Researcher: The binder covers a mostly helical surface of its target, where lysines, arginines and histidines lie beside a proline and a few loop residues. The target is a winged helix-turn-helix transcriptional regulator from Kocuria.

Target sequence: MSLTAGCCSVEVPISAPTASHAEALTTEFKALADTARLRLFLQIAQADGEVCVCNLDDVGLSQPTVSHHLGKLRNAGLVSSERRGTWVHYSVTARGERIRDLVLALS

Starting minibinder, 75 residues: SRRELLELVWEVHVLVQEIYDLPQDPEIRREIMALDDEYDDKIHEMERQEEISEEQIEEMKELRDRVRALLAKIN

Here is the predicted structure of the unmutated complex.
Amino acid sequence: MSLTAGCCSVEVPISAPTASHAEALTTEFKALADTARLRLFLQIAQADGEVCVCNLDDVGLSQPTVSHHLGKLRNAGLVSSERRGTWVHYSVTARGERIRDLVLALS
Amino acid sequence: SRRELLELVWEVHVLVQEIYDLPQDPEIRREIMALDDEYDDKIHEMERQEEISEEQIEEMKELRDRVRALLAKIN
């Protein structure tokens, strides 16, 4: 790795994630970079099993807005959805569980 | 009106999710991600306001049309 001319001549290996790994993390962090969306994610990720979208209306947002936020979480791979009759149910993905554990460790 | 804008938000949501449910190459993926980010920005704008302008409604209609065009490109 080439460092700037202003650095000392010490050659210490500095490892970084691959570009594709960093891009995936960026997508996931962008999906959580909204207070309401983070709260919705944590409600789903801490639930035992699936959560019906109707039980997520408590964040003070309209149902179309809640559905938008859930879509962003789904598109980032943090939650999955399944239609059961009239209502869509959400559950955390395996990747979402790992992100949940990281977020909760920060509190 | 806010109600009219929220109906458009539902329409865009459905279209965006349809695109994400289809197989797509990386260029299409980048395009829908950019449109979805623009859509997210418009929703945050709406959430900060008591009154919704006609311009906002027209901008959301234009966004819907762009998402529809992208969906048609996949099919």

Modeller: The structures and outcomes here all come from computation, and nothing is measured in a lab. The binder's first helix meets target residues S62, P64, S67, R74 and N75, and its second meets K30, D34, R37, L61, H68 and K72. Each trial alters the best design so far, the reference, and is judged against it.

Researcher: Binder D37 forms salt bridges with target K30 and K72. Is D37T bad news for binding?

Modeller: Yes, predicted binding suffers. T37 only grazes K72. Threonine is short and uncharged, so losing the bridges to the lysines is the likely cost. D37 stays.

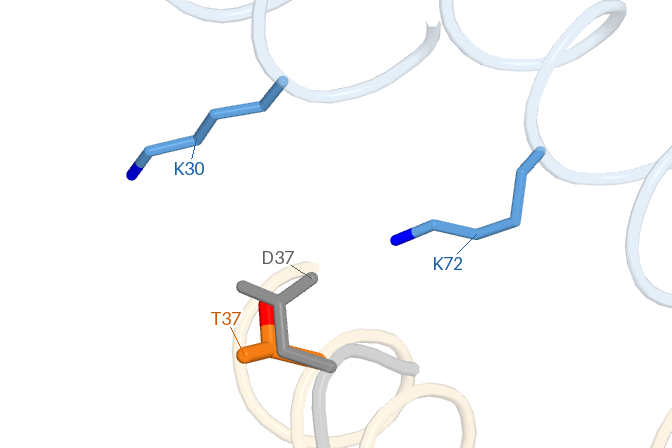
D37T beside target K30 and K72, with the old side chain gray, the new one orange and target residues blue. The close-ups each come from a single predicted structure, whose polar contacts are dashed; a bond that most other predictions lack is treated as absent in the text.

Researcher: Binder D40 bridges to target R37, hydrogen-bonds to H68 and rests against H68 and K72. How does D40E change affinity?

Modeller: It probably lowers it, so D40 stays. E40 keeps those contacts and adds a salt bridge to K72, but it sits near the target's acidic D34, and binder H44 stops packing against D34. The longer side chain may carry its negative charge too close to another.

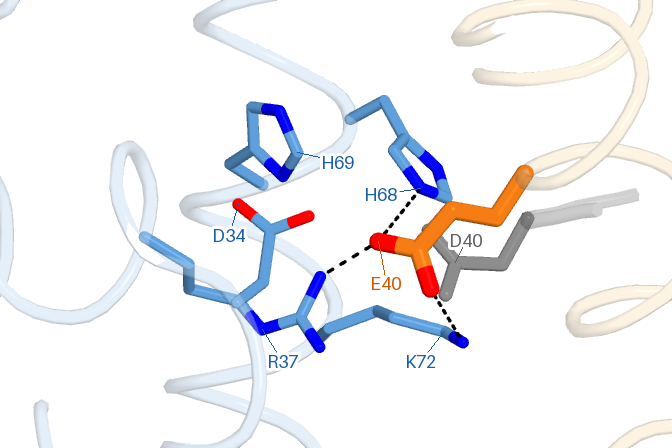
D40E among target D34, R37, H68, H69 and K72.

Researcher: Binder M46, in the second helix, just brushes target T65. Would you tag M46H as better, worse or a tie?

Modeller: Better in the prediction, and it becomes the reference. H46 has no stable contact with the target, and binder Y39 loses its packing against target H68. The contacts don't explain this gain.

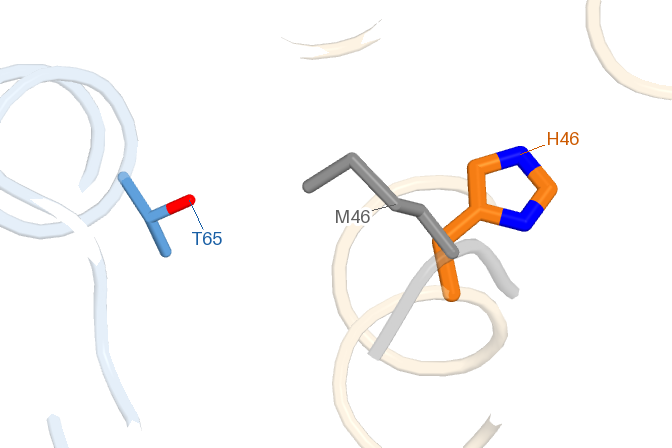
M46H with target T65.

Researcher: Binder Q17, in the first helix, hydrogen-bonds to target R74 and N75. Is Q17E a tighter or looser binder than the reference?

Modeller: Looser, as modelled, so Q17 stays. E17 forms a salt bridge with R74 and still bonds to N75, while binder R29 gains a hydrogen bond to the N75 backbone. That looks favorable, so the contacts leave the loss unexplained. One possibility is that a charged group costs more to pull out of water than a neutral amide.

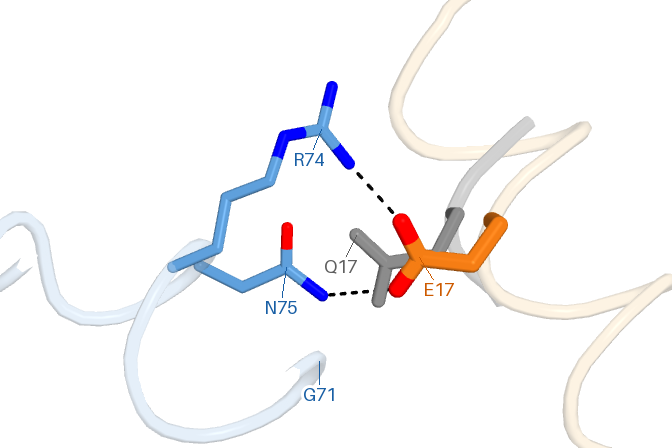
Q17E near target G71, R74 and N75.

Researcher: Binder Y20 lies against target N75, D21 pairs with target R74, and E47 leans on target L61. Is Y20K/D21H/E47P harmful or helpful to the complex?

Modeller: Very harmful by prediction, and none is kept. The variant can't be placed reliably on the target, so its contacts are unknown. It removes an aromatic ring and a bridging acid, and proline could disrupt the second helix, but the blame can't be divided.

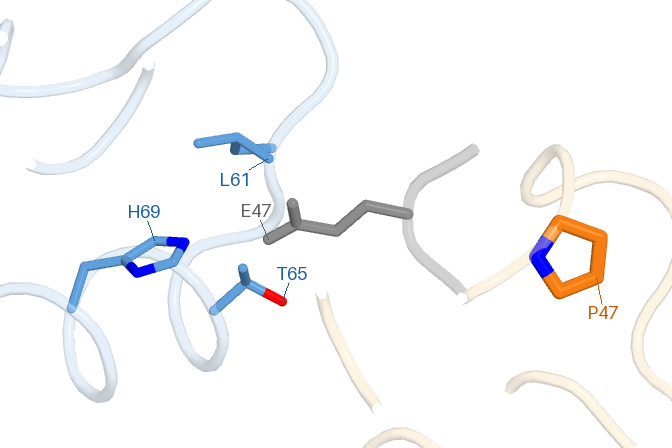
E47P, with the variant laid onto the earlier design's pose, near target L61, T65 and H69.

Researcher: Binder M33, in the second helix, sits against target T27. Does M33F spell trouble for binding?

Modeller: Yes, computed binding drops, and M33 stays. F33 still rests on T27, so no lost contact accounts for it. A rigid ring may fit there less comfortably than flexible methionine.

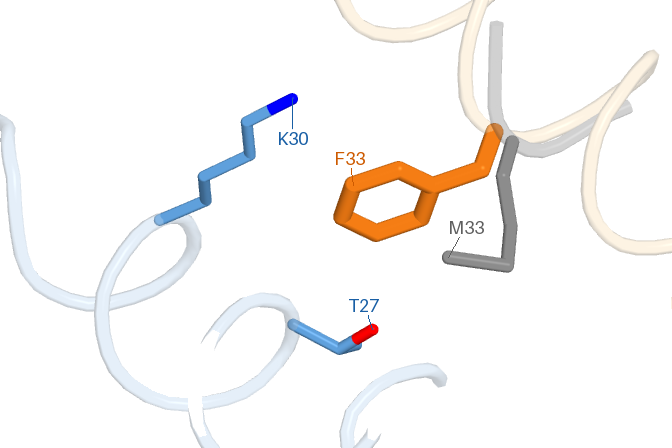
M33F beside target T27 and K30.

Researcher: With H46 in place, binder D40 still engages target R37, H68 and K72. What does D40E do to affinity in this background?

Modeller: It probably lowers it sharply, and D40 stays again. No dependable binding arrangement emerges, so there are no contacts to read. Both trials of this replacement suggest that side-chain length matters here even when the charge is preserved.

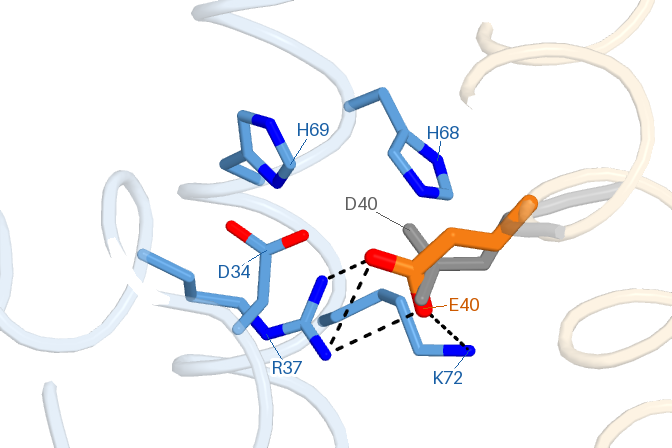
D40E with target D34, R37, H68, H69 and K72.

Researcher: Back to binder D37 and its bridges to target K30 and K72. Is D37Y better, worse or a tie?

Modeller: Far worse in the prediction, so it is dropped. The binder's placement is too uncertain to describe. Threonine and tyrosine differ greatly in size but both lack the charge, which suggests these lysines favor an acid.

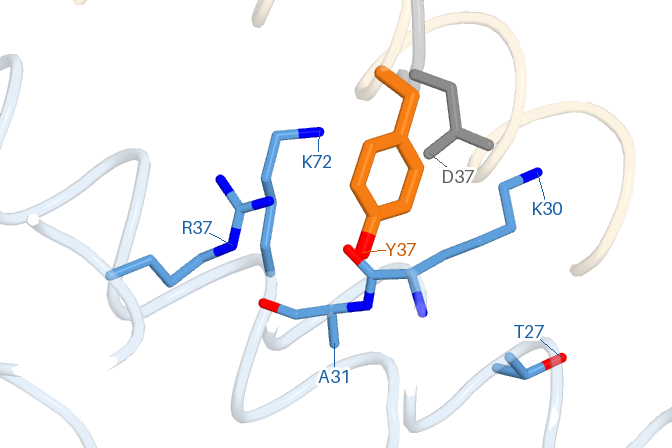
D37Y among target T27, K30, A31, R37 and K72.

Researcher: Binder H44, in the second helix, hydrogen-bonds to D34 in a target loop. Does H44K bind more tightly or more loosely than the reference?

Modeller: More tightly, as computed, so the reference now carries H44K/M46H. K44 lies against D34, though it also nears the target's positive R37. A flexible, positive side chain beside the acid may be worth more than that repulsion costs.

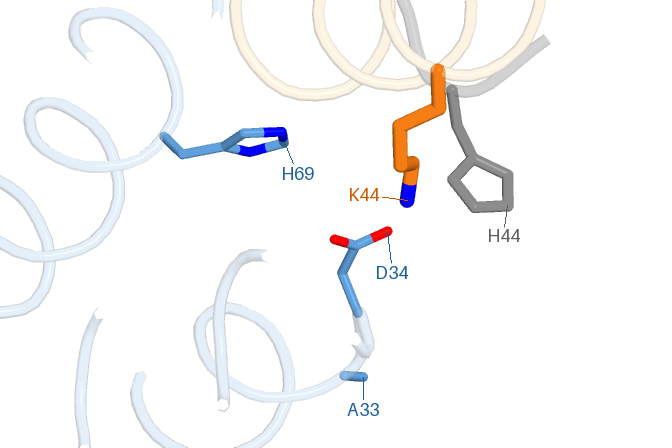
H44K near target A33, D34 and H69.

Researcher: Binder Y20, in the first helix, rests on target N75. Does Y20S harm or help the complex?

Modeller: It is predicted to harm it greatly, so Y20 stays. S20 hydrogen-bonds to N75 and binder M33 now touches that residue, but binder Q17 loses its bond to it. A small hydroxyl group apparently can't stand in for the broad cover of an aromatic ring.

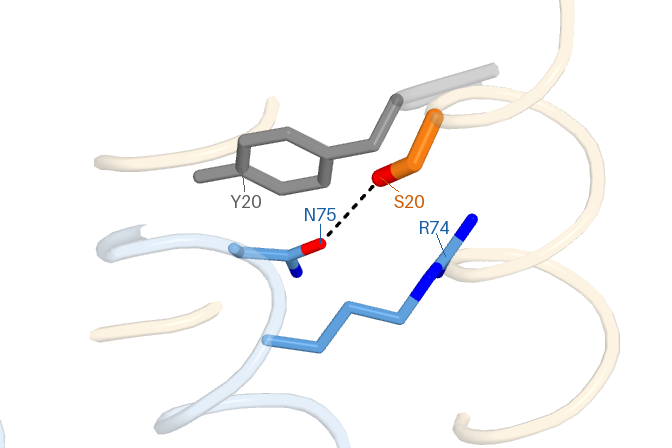
Y20S beside target R74 and N75.

Researcher: Binder V9, also in the first helix, nestles against target P64. Frankly, is V9F bad news?

Modeller: Yes, modelled binding suffers badly, and V9 stays. F9 only skims P64 and T65. Binder L6, Y39 and I43 gain packing against target P64, H68 and T65 respectively, but binder H13 and Q17 lose their hydrogen bonds to the S67 backbone and N75. The ring may be too bulky, nudging the helix out of place.

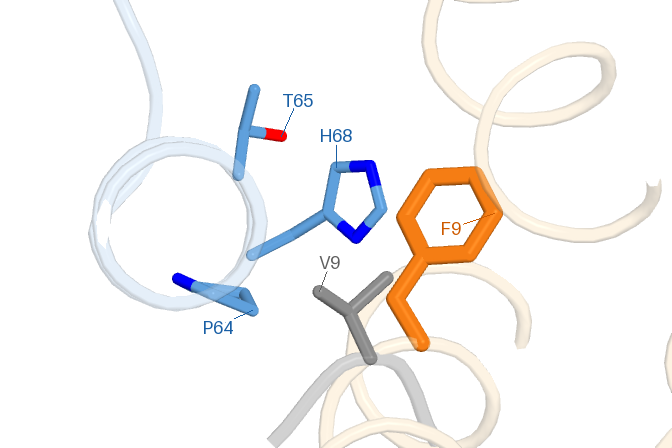
V9F near target P64, T65 and H68.

Researcher: Binder E47 lies against target L61 and T65 and hydrogen-bonds to T65. How does E47D affect affinity?

Modeller: It probably leaves it about unchanged, and the reference keeps E47. The shorter D47 hardly reaches L61 or T65, so those contacts seem to contribute little.

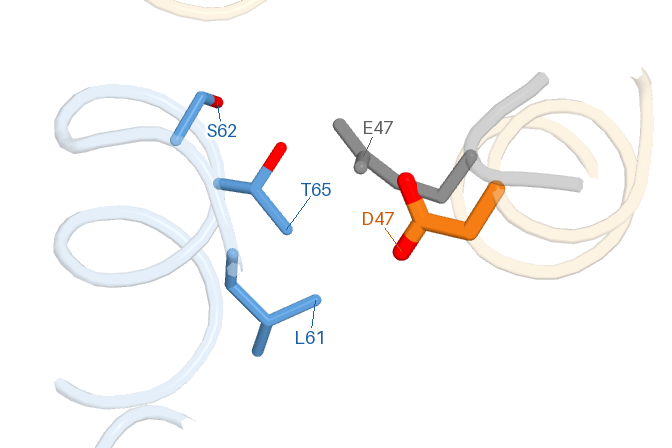
E47D beside target L61, S62 and T65.

Researcher: Binder I43, in the second helix, presses against target H68. Which tag fits I43S: better, worse or tie?

Modeller: Worse, by a wide predicted margin, so it isn't kept. S43 scarcely meets H68, and although binder Y39 regains contact with it, that doesn't compensate. The histidine ring probably needs a nonpolar surface here, which serine can't supply.

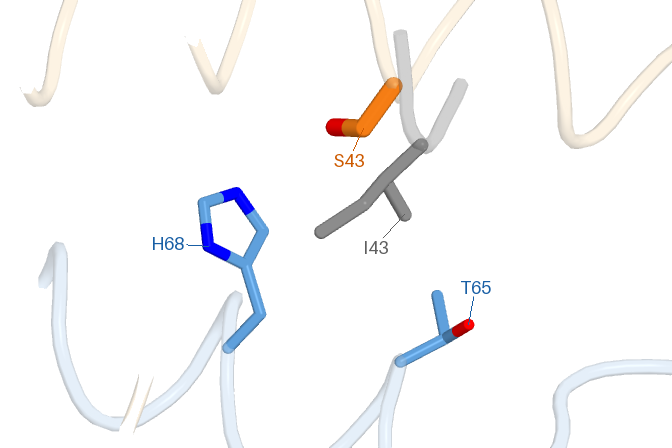
I43S with target T65 and H68.

Researcher: Binder H46 has no lasting contact with the target, and H46M restores the original residue. Is that tighter or looser than the reference?

Modeller: Neither; expected affinity roughly matches, and H46 stays. M46 doesn't hold a contact either. Histidine's earlier advantage doesn't show with K44 present, so it may depend on the background.

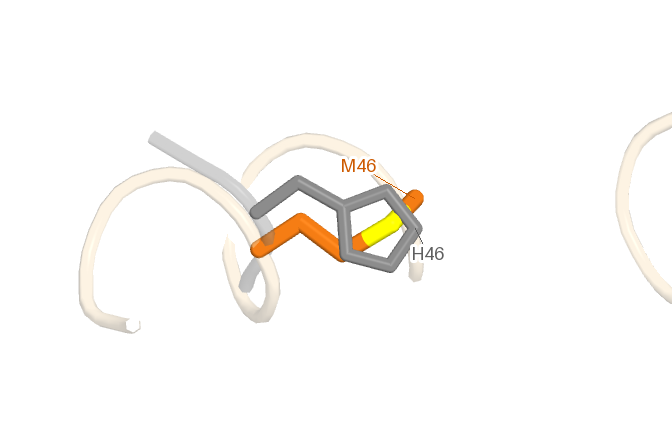
H46M, with no target residue close enough to be drawn.

Researcher: Binder V9 touches target P64, I43 touches target H68, and Y39 now has no consistent partner. Is V9I/Y39M/I43V harmful or helpful?

Modeller: Helpful, according to the prediction, and all three join the reference. I9 rests on P64, M39 and V43 both lie against H68, and binder D36 gains a hydrogen bond to target N75. Moderately sized nonpolar side chains may fit around those rings more snugly, but no single replacement can take the credit.

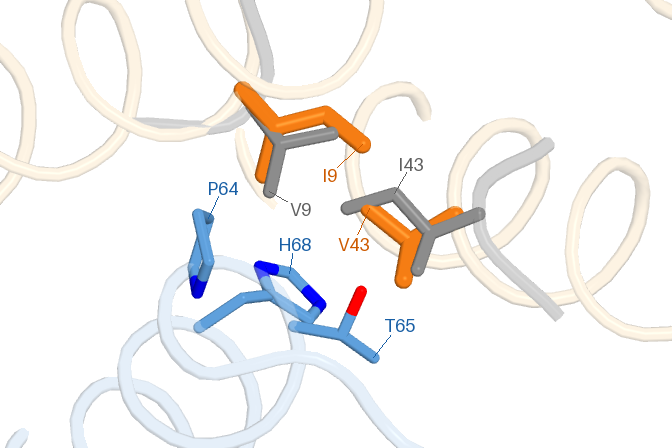
V9I and I43V near target P64, T65 and H68.

Researcher: Binder I9 meets target P64, and D40 engages R37, H68 and K72. Binder E47 lies on target L61 and T65 and now hydrogen-bonds to H69. Is I9L/D40E/E47S bad news for binding?

Modeller: Yes, predicted binding falls steeply, and the reference stands. L9 still meets P64, while S47 only brushes T65. E40 keeps the R37 bridge and H68 hydrogen bond, but loses its packing and approaches target D34. Binder Q17 loses its bond to N75, and K44 no longer sits by D34 or R37. D40E is a plausible cause given its earlier trials, though the other replacements may contribute.

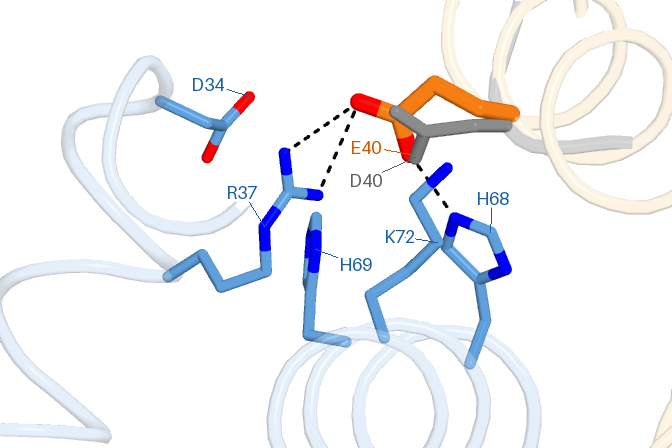
D40E beside target D34, R37, H68, H69 and K72.

Researcher: Which design comes out best overall?

Modeller: The one carrying V9I/Y39M/I43V/H44K/M46H. It is predicted to bind far better than the start, and its interface is modelled with confidence.

Final sequence: SRRELLELIWEVHVLVQEIYDLPQDPEIRREIMALDDEMDDKVKEHERQEEISEEQIEEMKELRDRVRALLAKIN

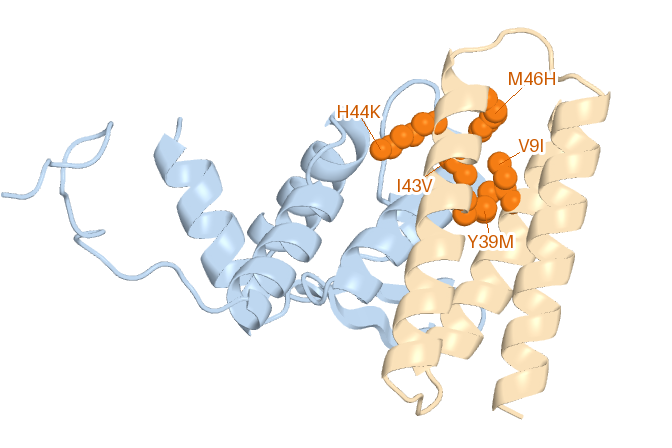
The whole final complex, with the target pale blue, the binder pale orange and side chains that differ from the start as orange spheres.

Researcher: So what does this target want from a binder?

Modeller: On the binder's second helix, the predictions favor aspartate at 37, facing target K30 and K72, and at 40, facing R37 and H68. They favor lysine at 44 beside target D34, and nonpolar cover for H68, here from M39 and V43. On the first helix, they favor a compact branched side chain at 9 against target P64, neutral glutamine at 17 for R74 and N75, and tyrosine at 20 over N75. Binder L6, W10, H13, D21 and D36 also make contacts, but none is tested alone. Position 47 tolerates a shorter acid, and 46 takes histidine or methionine once K44 is present.

The predictions argue against removing the charge at 37, lengthening the acid at 40, adding an acid at 17, putting phenylalanine at 9 or 33, and shrinking 20 or 43 to serine. An extra salt bridge doesn't guarantee a predicted gain, as Q17E and D40E both show.